# Nanobody mutations at the surface of a DUF6705 protein

The target is a DUF6705 domain-containing protein from Flavobacteriales.

Target sequence: MKKTAVLFSLFIASVSCTAQTLPLNTYLDDIPNNAYVKDLDNELKAYTGVYEASFENKKITLYLTKQENKIEKSINKTYFMDALVVKYVVKNASDSVLQDTKNITSNNNQLYSIATRAAQNEVTLLYSGTNCSVGWGVVILKKLNANQLSWEYRPNDIILDDATCPPGIDLTIYLPETKDLIFTKAFDFGEVRTK

Starting nanobody, numbered sequentially rather than by an antibody scheme: QVQLVESGGALVQPGGSLRLSCAASGFIFRLYNMRWYRQAPGKEREWVAGMNGGSGSTSYEDSVKGRFTISRDDARNTVYLQMNSLKPEDTAVYYCNVNGYDSYWGQGTQVTVSS

Modelled complex:
């Protein structure tokens, strides 16, 4: 009987409609659309905090937070990921603010993690660049101890087009273009103990 | 390690079209600038077209503007060069290059434009 065979023979494998969850360092070409690249080993928490450094008479403050389920869009691919998100403030020697990304919603000056190397205590950040994506590239943070990170900023070169980046636009990059710069974790008032 | 493999080079007549592909493995496109270079016999290698990584903005050498188009497909980890209105002076080996944290080159693909 044709109807009886169809109804009884279906082994219903539970089909999950949930997005696929993948490890934090899954390569982009292995990430399906709408997948979730998750910090399963909680690697990013160790980097969170507020860190300070001085460079060329400027004071740089980094605000490192973990964002879960951050949407990541590229050409032809959209997925979600856990990321270390970095906001920053740069002040001159007179304590005047030169750049502050804490409260800006601009697509420029985004700085967030795209990879970790847990065995090397490293996080790789993508910097989206200033105006016209000038200075876009990577920042390598290496955790030296509980309170210190080393910083290396590797800007890529860029080829500008006057049609898309007109003359007169401010292209200043305030992030320290150096390596081995030490950022030290700032302590909250009243929370400093014998650490 | 990044590996780059170009394909699509061929013999075409003047005025013809050709699409080059560069398949990449072992890297994340958003970390790199994608560029095409070419080298004609007896000449230095020259930049032809580029796509900046993060923004995807494109740029072209003057002699190919309006004729060549660079594009990429992040899902397939592949960059393309669409070449239209080909001229004999476009005859060269075409190289894919990724430039950023490190710099890598493909082995090249031959394009010959001849009547």
């Amino acid at each position: 009987m044709k109807k009886t065979a169809v109804l009884f023979s279906l082994f219903i494998a539970s089909v999950s409609c949930t997005a696929q969850t993948l490890p934090l360092n899954t390569y982009l070409d292995d990430i399906p659309n709408n997948a979730y690249v998750k910090d399963l080993d909680n690697e990013l928490k160790a980097y969170t905090g507020v860190y300070e450094a001085s460079f060329e008479n400027k004071k740089i403050t980094l605000y490192l937070t973990k964002q879960e389920n951050k949407i990541e869009k590229s050409i032809n691919k959209t997925y979600f990921m856990d990321a270390l998100v970095v906001k920053y403030v740069v002040k001159n020697a007179s304590d005047s603010v030169l750049q502050d990304t804490k409260n800006i919603t601009s697509n420029n000056n985004q700085l967030y993690s795209i990879a970790t190397r847990a065995a090397q205590n490293e996080v790789t950040l993508l910097y989206s660049g200033t105006n016209c994506s000038v200075g876009w590239g990577v920042v390598i943070l290496k955790k030296l101890n509980a309170n210190q990170l080393s910083w290396e900023y590797r800007p890529n070169d860029i080829i500008l087009d006057d049609a898309t980046c007109p003359p007169g636009i401010d292209l200043t990059i305030y992030l320290p273009e150096t390596k081995d710069l030490i950022f030290t974790k700032a302590f909250d008032f009243g929370e400093v103990r014998t650490k | 390690q990044v590996q780059l493999v170009e394909s699509g080079g061929a013999l075409v007549q003047p005025g013809g079209s050709l699409r080059l592909s560069c398949a990449a493995s072992g890297f994340i496109f958003r970390l790199y600038n994608m560029r095409w270079y070419r080298q004609a016999p007896g000449k230095e290698r020259e930049w032809v077209a580029g796509m900046n990584g993060g923004s995807g903005s494109t740029s072209y050498e003057d002699s190919v503007k309006g004729r060549f188009t660079i594009s990429r497909d992040d899902a397939r980890n592949t960059v393309y060069l669409q070449m239209n209105s080909l001229k004999p002076e476009d005859t060269a080996v075409y190289y894919c290059n990724v430039n950023g944290y490190d710099s890598y080159w493909g082995q090249g693909t031959q394009v010959t434009v001849s009547s």

Every structure and binding outcome here is predicted, and none is measured.

1. The first mutant combines S55→D in CDR2 with N99→Q in CDR3, and it ranks better than the starting nanobody. Both original side chains only graze the target's loops. D55 now hydrogen-bonds to target S133, while the longer Q99 rests against target D157. Other contacts shift too, including the loss of binder N52's hydrogen bond to the target I159 backbone. Neither mutation can be credited alone, and both pass into the current lead.

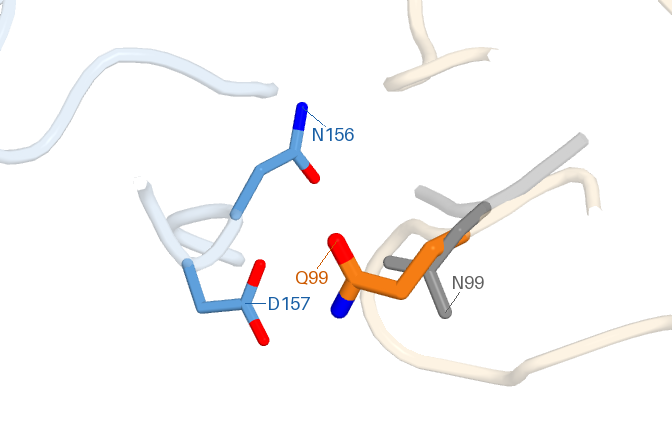
Binder N99→Q beside target N156 and D157, with the old side chain gray, the new one orange and target residues blue. The close-ups each come from a single predicted structure, whose polar contacts are dashed; the text follows the consensus of the predictions, so the two can differ.

2. With N33→L in CDR1 and G54→T in CDR2, predicted affinity is far lower than the current lead's. N33 normally lies against target W136 and hydrogen-bonds to the backbone of target D157, a bond leucine's side chain cannot make. Threonine adds bulk near target L126 and W136. The mutant has no reliable modelled placement, so either change could be responsible.

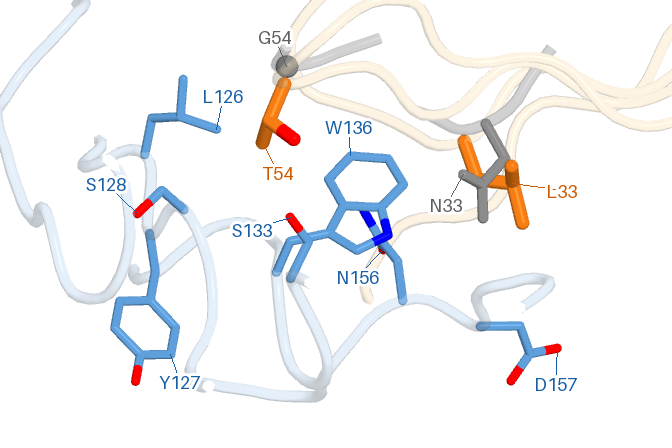
Binder N33→L and G54→T near target L126, W136 and D157.

3. R30→S, in CDR1, ranks worse. The arginine forms a salt bridge with target E72, hydrogen-bonds to target Y79 and leans on target I114. Serine keeps no lasting contact. Although CDR2 picks up some interactions, the result suggests that these target strands reward a long, positively charged side chain.

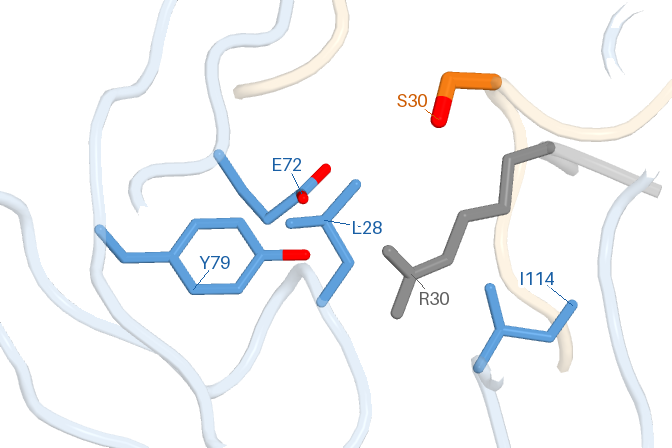
Binder R30→S with target E72, Y79 and I114.

4. The CDR1 pair Y32→E and N33→Y ranks far worse. Y32 only brushes target W136 and N156, whereas N33 sits against that tryptophan and bonds to the target D157 backbone. A large ring at 33 may crowd the site, and a glutamate at 32 may be repelled by D157. Both ideas remain conjecture, because the prediction finds no convincing binding arrangement.

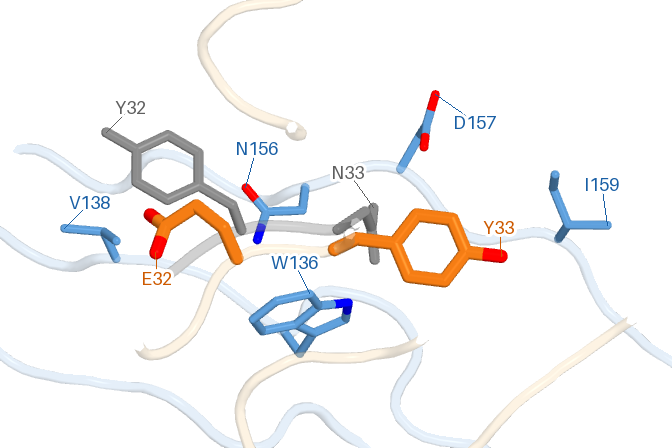
Binder Y32→E and N33→Y, overlaid on the earlier pose, near target W136, N156 and D157.

5. Combining G53→L in CDR2 with the reversion Q99→N gives far lower predicted affinity. G53 lies at the edge of target W136, where leucine would need much more room. Shortening residue 99 may also give up its contact with target D157. No dependable complex emerges, and the two effects cannot be separated here.

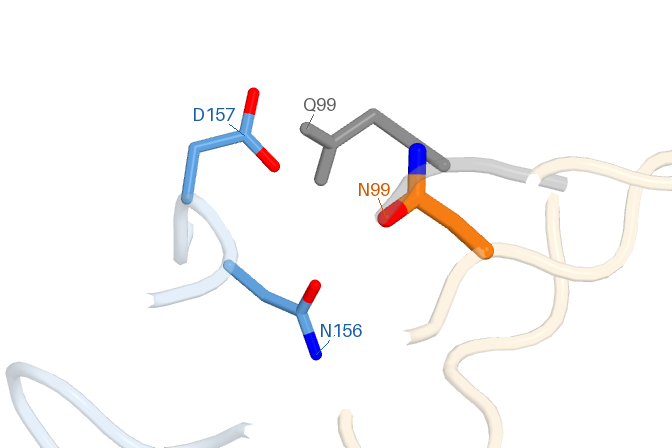
Binder Q99→N beside target N156 and D157.

6. G54→E on its own ranks worse. Glycine scarcely meets target L126 and W136, while glutamate settles against both and against target S128. The added contact may come at the price of putting a charge on largely nonpolar surface, or of losing a backbone shape that glycine adopts easily.

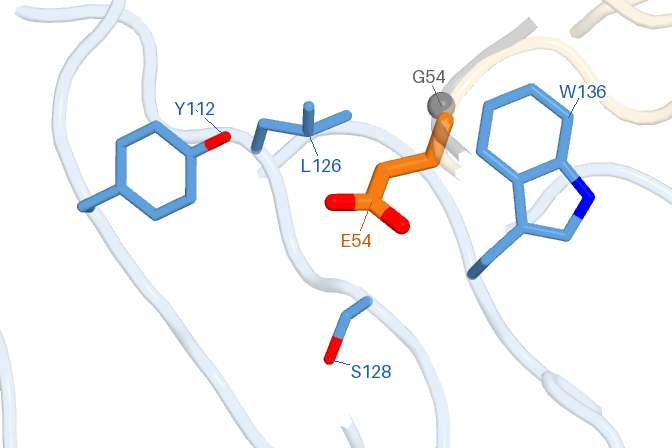
Binder G54→E with target L126, S128 and W136.

7. Predicted affinity is far lower for N33→Q together with S59→G in CDR2. Glutamine retains the amide with which N33 bonds to the target D157 backbone, but holds it one carbon farther out. S59 only skims target I159, although glycine could loosen the nanobody's own structure. Exact reach at 33 may matter, but the pairing and an uncertain pose leave that unproven.

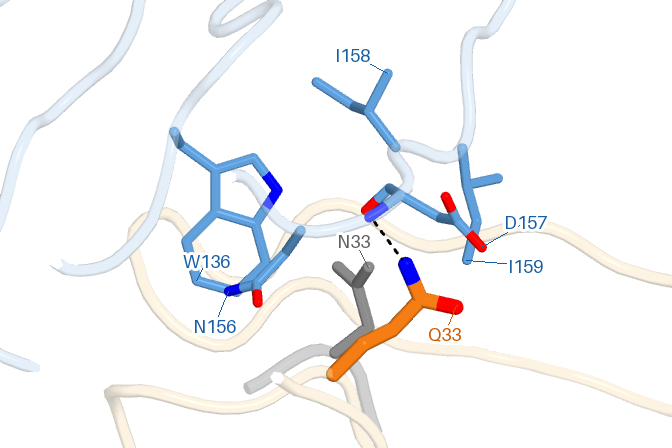
Binder N33→Q among target W136, D157 and I159.

8. L31→S in CDR1 with Y101→W in CDR3 ranks better. Y101 rests only on target R154. Tryptophan spreads across target V138, I140, E152 and R154 and adds a hydrogen bond to the R154 backbone, as suits a broad ring on partly hydrophobic strands. S31 gives up leucine's contacts with target I114 and V138 but keeps the backbone hydrogen bond to target N156. Binder N52 also regains its bond to the target I159 backbone. The tryptophan is a plausible source of the gain, perhaps using room that serine frees near V138, but neither mutation is tested alone. Both join the current lead.

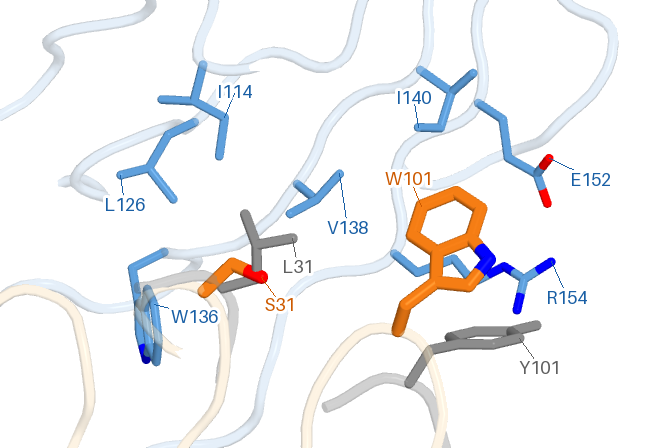
Binder L31→S and Y101→W with target I114, V138, I140, E152 and R154.

9. Against this updated lead, R30→G has lower predicted affinity. The salt bridge to target E72 and the contact with target I114 disappear, leaving glycine only faintly in touch with target L126 and W136. Binder N33 and Q99 also lose hydrogen bonds, to target W136 and the D157 backbone respectively. As with serine, a small residue seems unable to replace arginine's reach and charge.

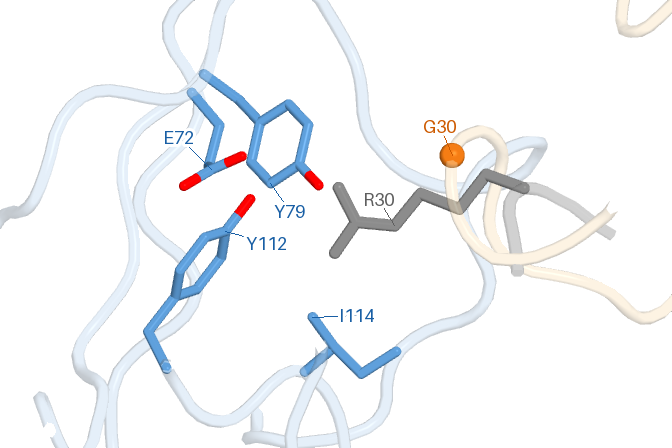
Binder R30→G with target E72, Y79 and I114.

10. G56→L, in CDR2, ranks better. Glycine has no persistent partner on the target, whereas leucine reaches I75, a target loop residue already touched by the nanobody framework. No other contact changes appreciably, so the gain probably comes from bringing two hydrophobic side chains together. L56 is carried into the current lead.

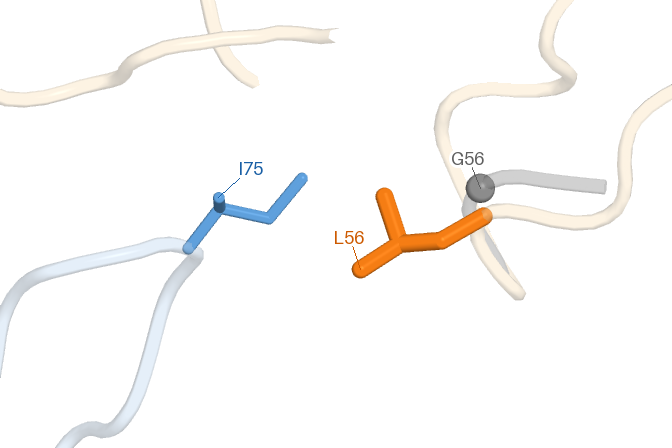
Binder G56→L beside target I75.

11. Predicted affinity is lower with N52→I in CDR2. Asparagine lies against target I158 and hydrogen-bonds to the backbone of target I159. Isoleucine keeps the I158 contact and adds target W136, but its side chain cannot make the bond. A salt bridge also appears between binder K65 and target D161. These additions apparently do not make up for the missing amide.

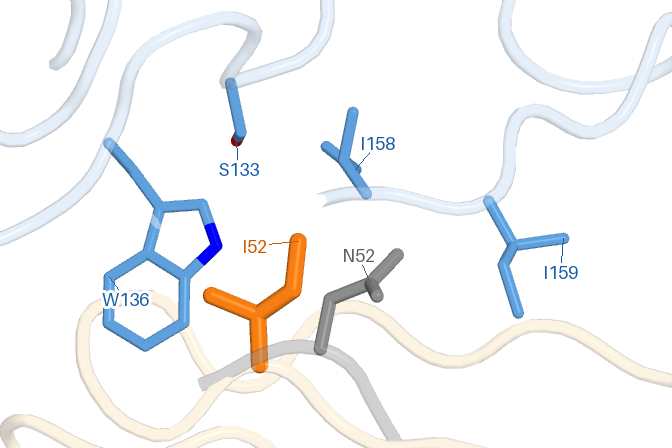
Binder N52→I with target W136, I158 and I159.

12. At the same position, N52→M ranks far worse. Methionine likewise lacks the amide that bonds to the target I159 backbone, and it is longer than isoleucine. The predicted complex is too uncertain to show why the penalty is greater. Taken together, the two mutants suggest that a compact polar residue suits this site, despite its hydrophobic neighbours.

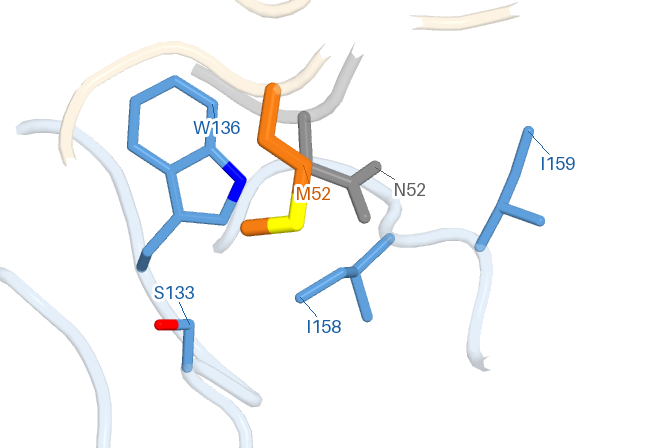
Binder N52→M, overlaid on the earlier pose, near target W136, I158 and I159.

13. G53→A gives far lower predicted affinity. The added methyl group turns a glancing approach to target W136 into direct contact, and binder D73 gains a hydrogen bond to target N76. These contacts do not explain the drop. CDR2 may need glycine's backbone freedom here, or even a methyl may be too tight a fit, which would also agree with the leucine in mutant 5.

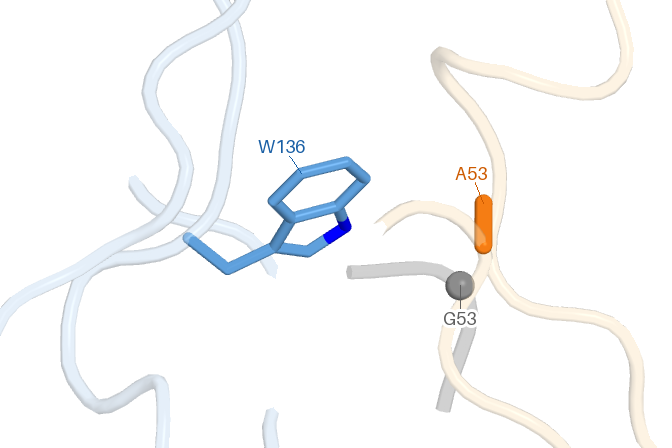
Binder G53→A beside target W136.

14. The CDR2 pair G53→L and S59→R also ranks far worse. Leucine, like glycine, hardly engages target W136, while arginine gains a hydrogen bond to the target I159 backbone. Binder N52 loses its own bond to that backbone and its contact with target I158, and binder Q99 loses its bond to the target D157 backbone. Given the alanine result, replacing G53 is the likelier cause, though R59 may contribute.

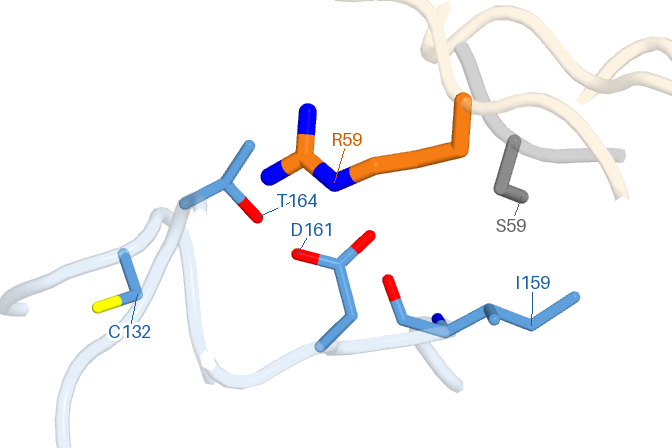
Binder S59→R near target C132, I159 and D161.

15. When G54→D accompanies D55→R, predicted affinity is far lower. In the current lead, G54 lightly touches target S133 and W136, and D55 nestles against S133. The mutant puts an acid where glutamate was already unfavorable and swaps a short acid for a long base next door. With no trustworthy pose, the share of each is unknown.

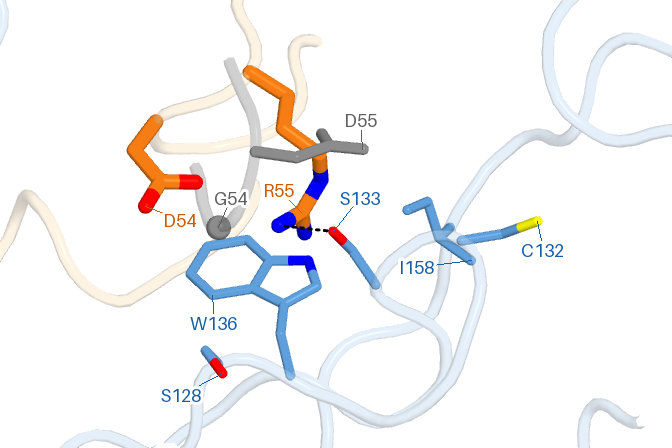
Binder G54→D and D55→R near target S128, S133 and W136.

16. S59→E with W101→L ranks far worse. Leucine is hydrophobic but probably too small to cover target V138, I140, E152 and R154 as tryptophan does. Glutamate brings negative charge near target I159, on a stretch that is already acidic. Either could hurt, and the prediction does not place the nanobody with any certainty.

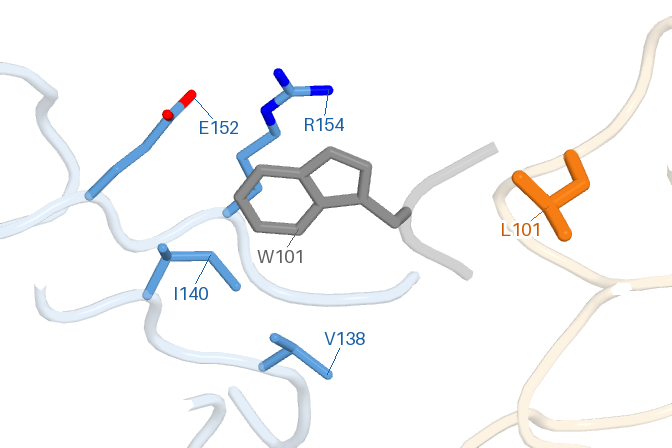
Binder W101→L, overlaid on the earlier pose, with target V138, I140, E152 and R154.

17. A mutant carrying S31→P and G54→M has far lower predicted affinity. S31 meets target N156 through a backbone hydrogen bond, which proline could disturb by constraining CDR1. Methionine adds bulk at 54, near target S133 and W136. The binding mode is unresolved, so neither explanation can be singled out.

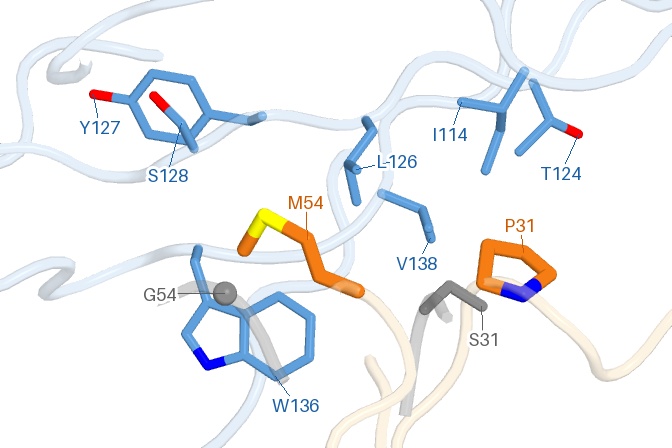
Binder S31→P and G54→M near target I114, L126, W136 and V138.

18. R30→Y with G54→V ranks worse. Tyrosine lies against target L28, I114 and L126 but forfeits arginine's salt bridge to target E72 and hydrogen bond to target Y79. Valine contacts target S128 and W136. Meanwhile, binder N33 loses its hydrogen bond to W136, and binder Q99 lets go of target D157. New nonpolar contacts seem a poor exchange for these interactions, though the two mutations are not separated.

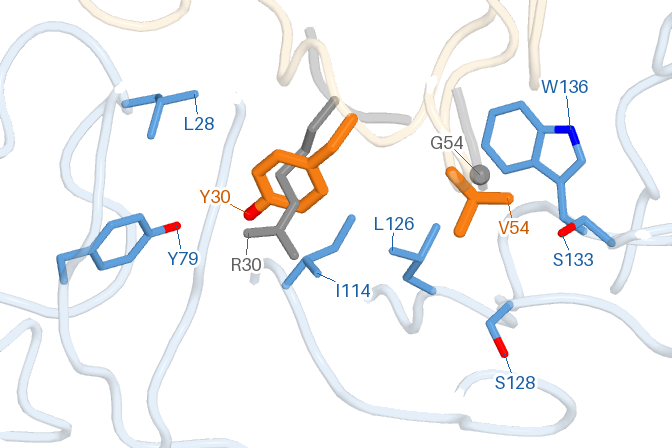
Binder R30→Y and G54→V with target L28, Y79, I114, L126, S128 and W136.

The best design overall is mutant 10, which carries L31→S, S55→D, G56→L, N99→Q and Y101→W. It ranks far better than the starting nanobody, and its interface is predicted with confidence.

Final sequence: QVQLVESGGALVQPGGSLRLSCAASGFIFRSYNMRWYRQAPGKEREWVAGMNGGDLSTSYEDSVKGRFTISRDDARNTVYLQMNSLKPEDTAVYYCNVQGWDSYWGQGTQVTVSS

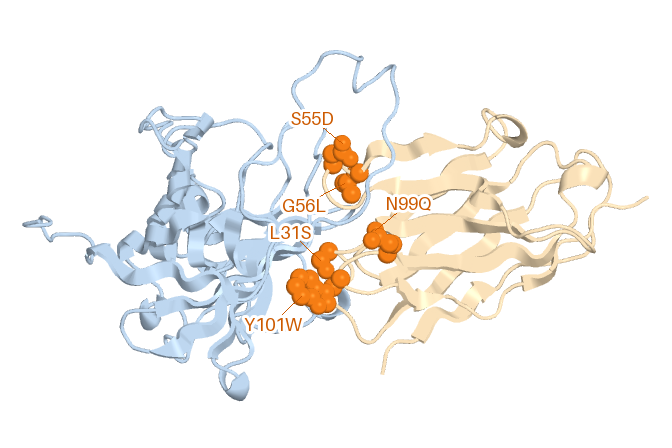
The whole final complex, with the target pale blue, the binder pale orange and side chains that differ from the start as orange spheres.

The predictions favor a binder that holds the target's N156–I159 loop through backbone hydrogen bonds, using binder S31, N33, N52 and Q99, with N33 also engaging target W136. Short amides appear best at 33 and 52, although only 52 is tested alone. Arginine at binder position 30 supplies the charge and reach for target E72, Y79 and I114.

Hydrophobic bulk is favored in particular places: leucine at binder 56 against target I75, and tryptophan at binder 101, introduced alongside S31, across target V138, I140, E152 and R154. Binder D55 sits against target S133. Among positions never mutated, binder R35 and W47 meet target I159, and binder R72 and D74 meet target I75.

The predictions argue against removing R30, making position 52 hydrophobic, or replacing the glycines at binder 53 and 54. Every mutant that adds a side chain at either glycine ranks worse, even when it gains contact with target W136.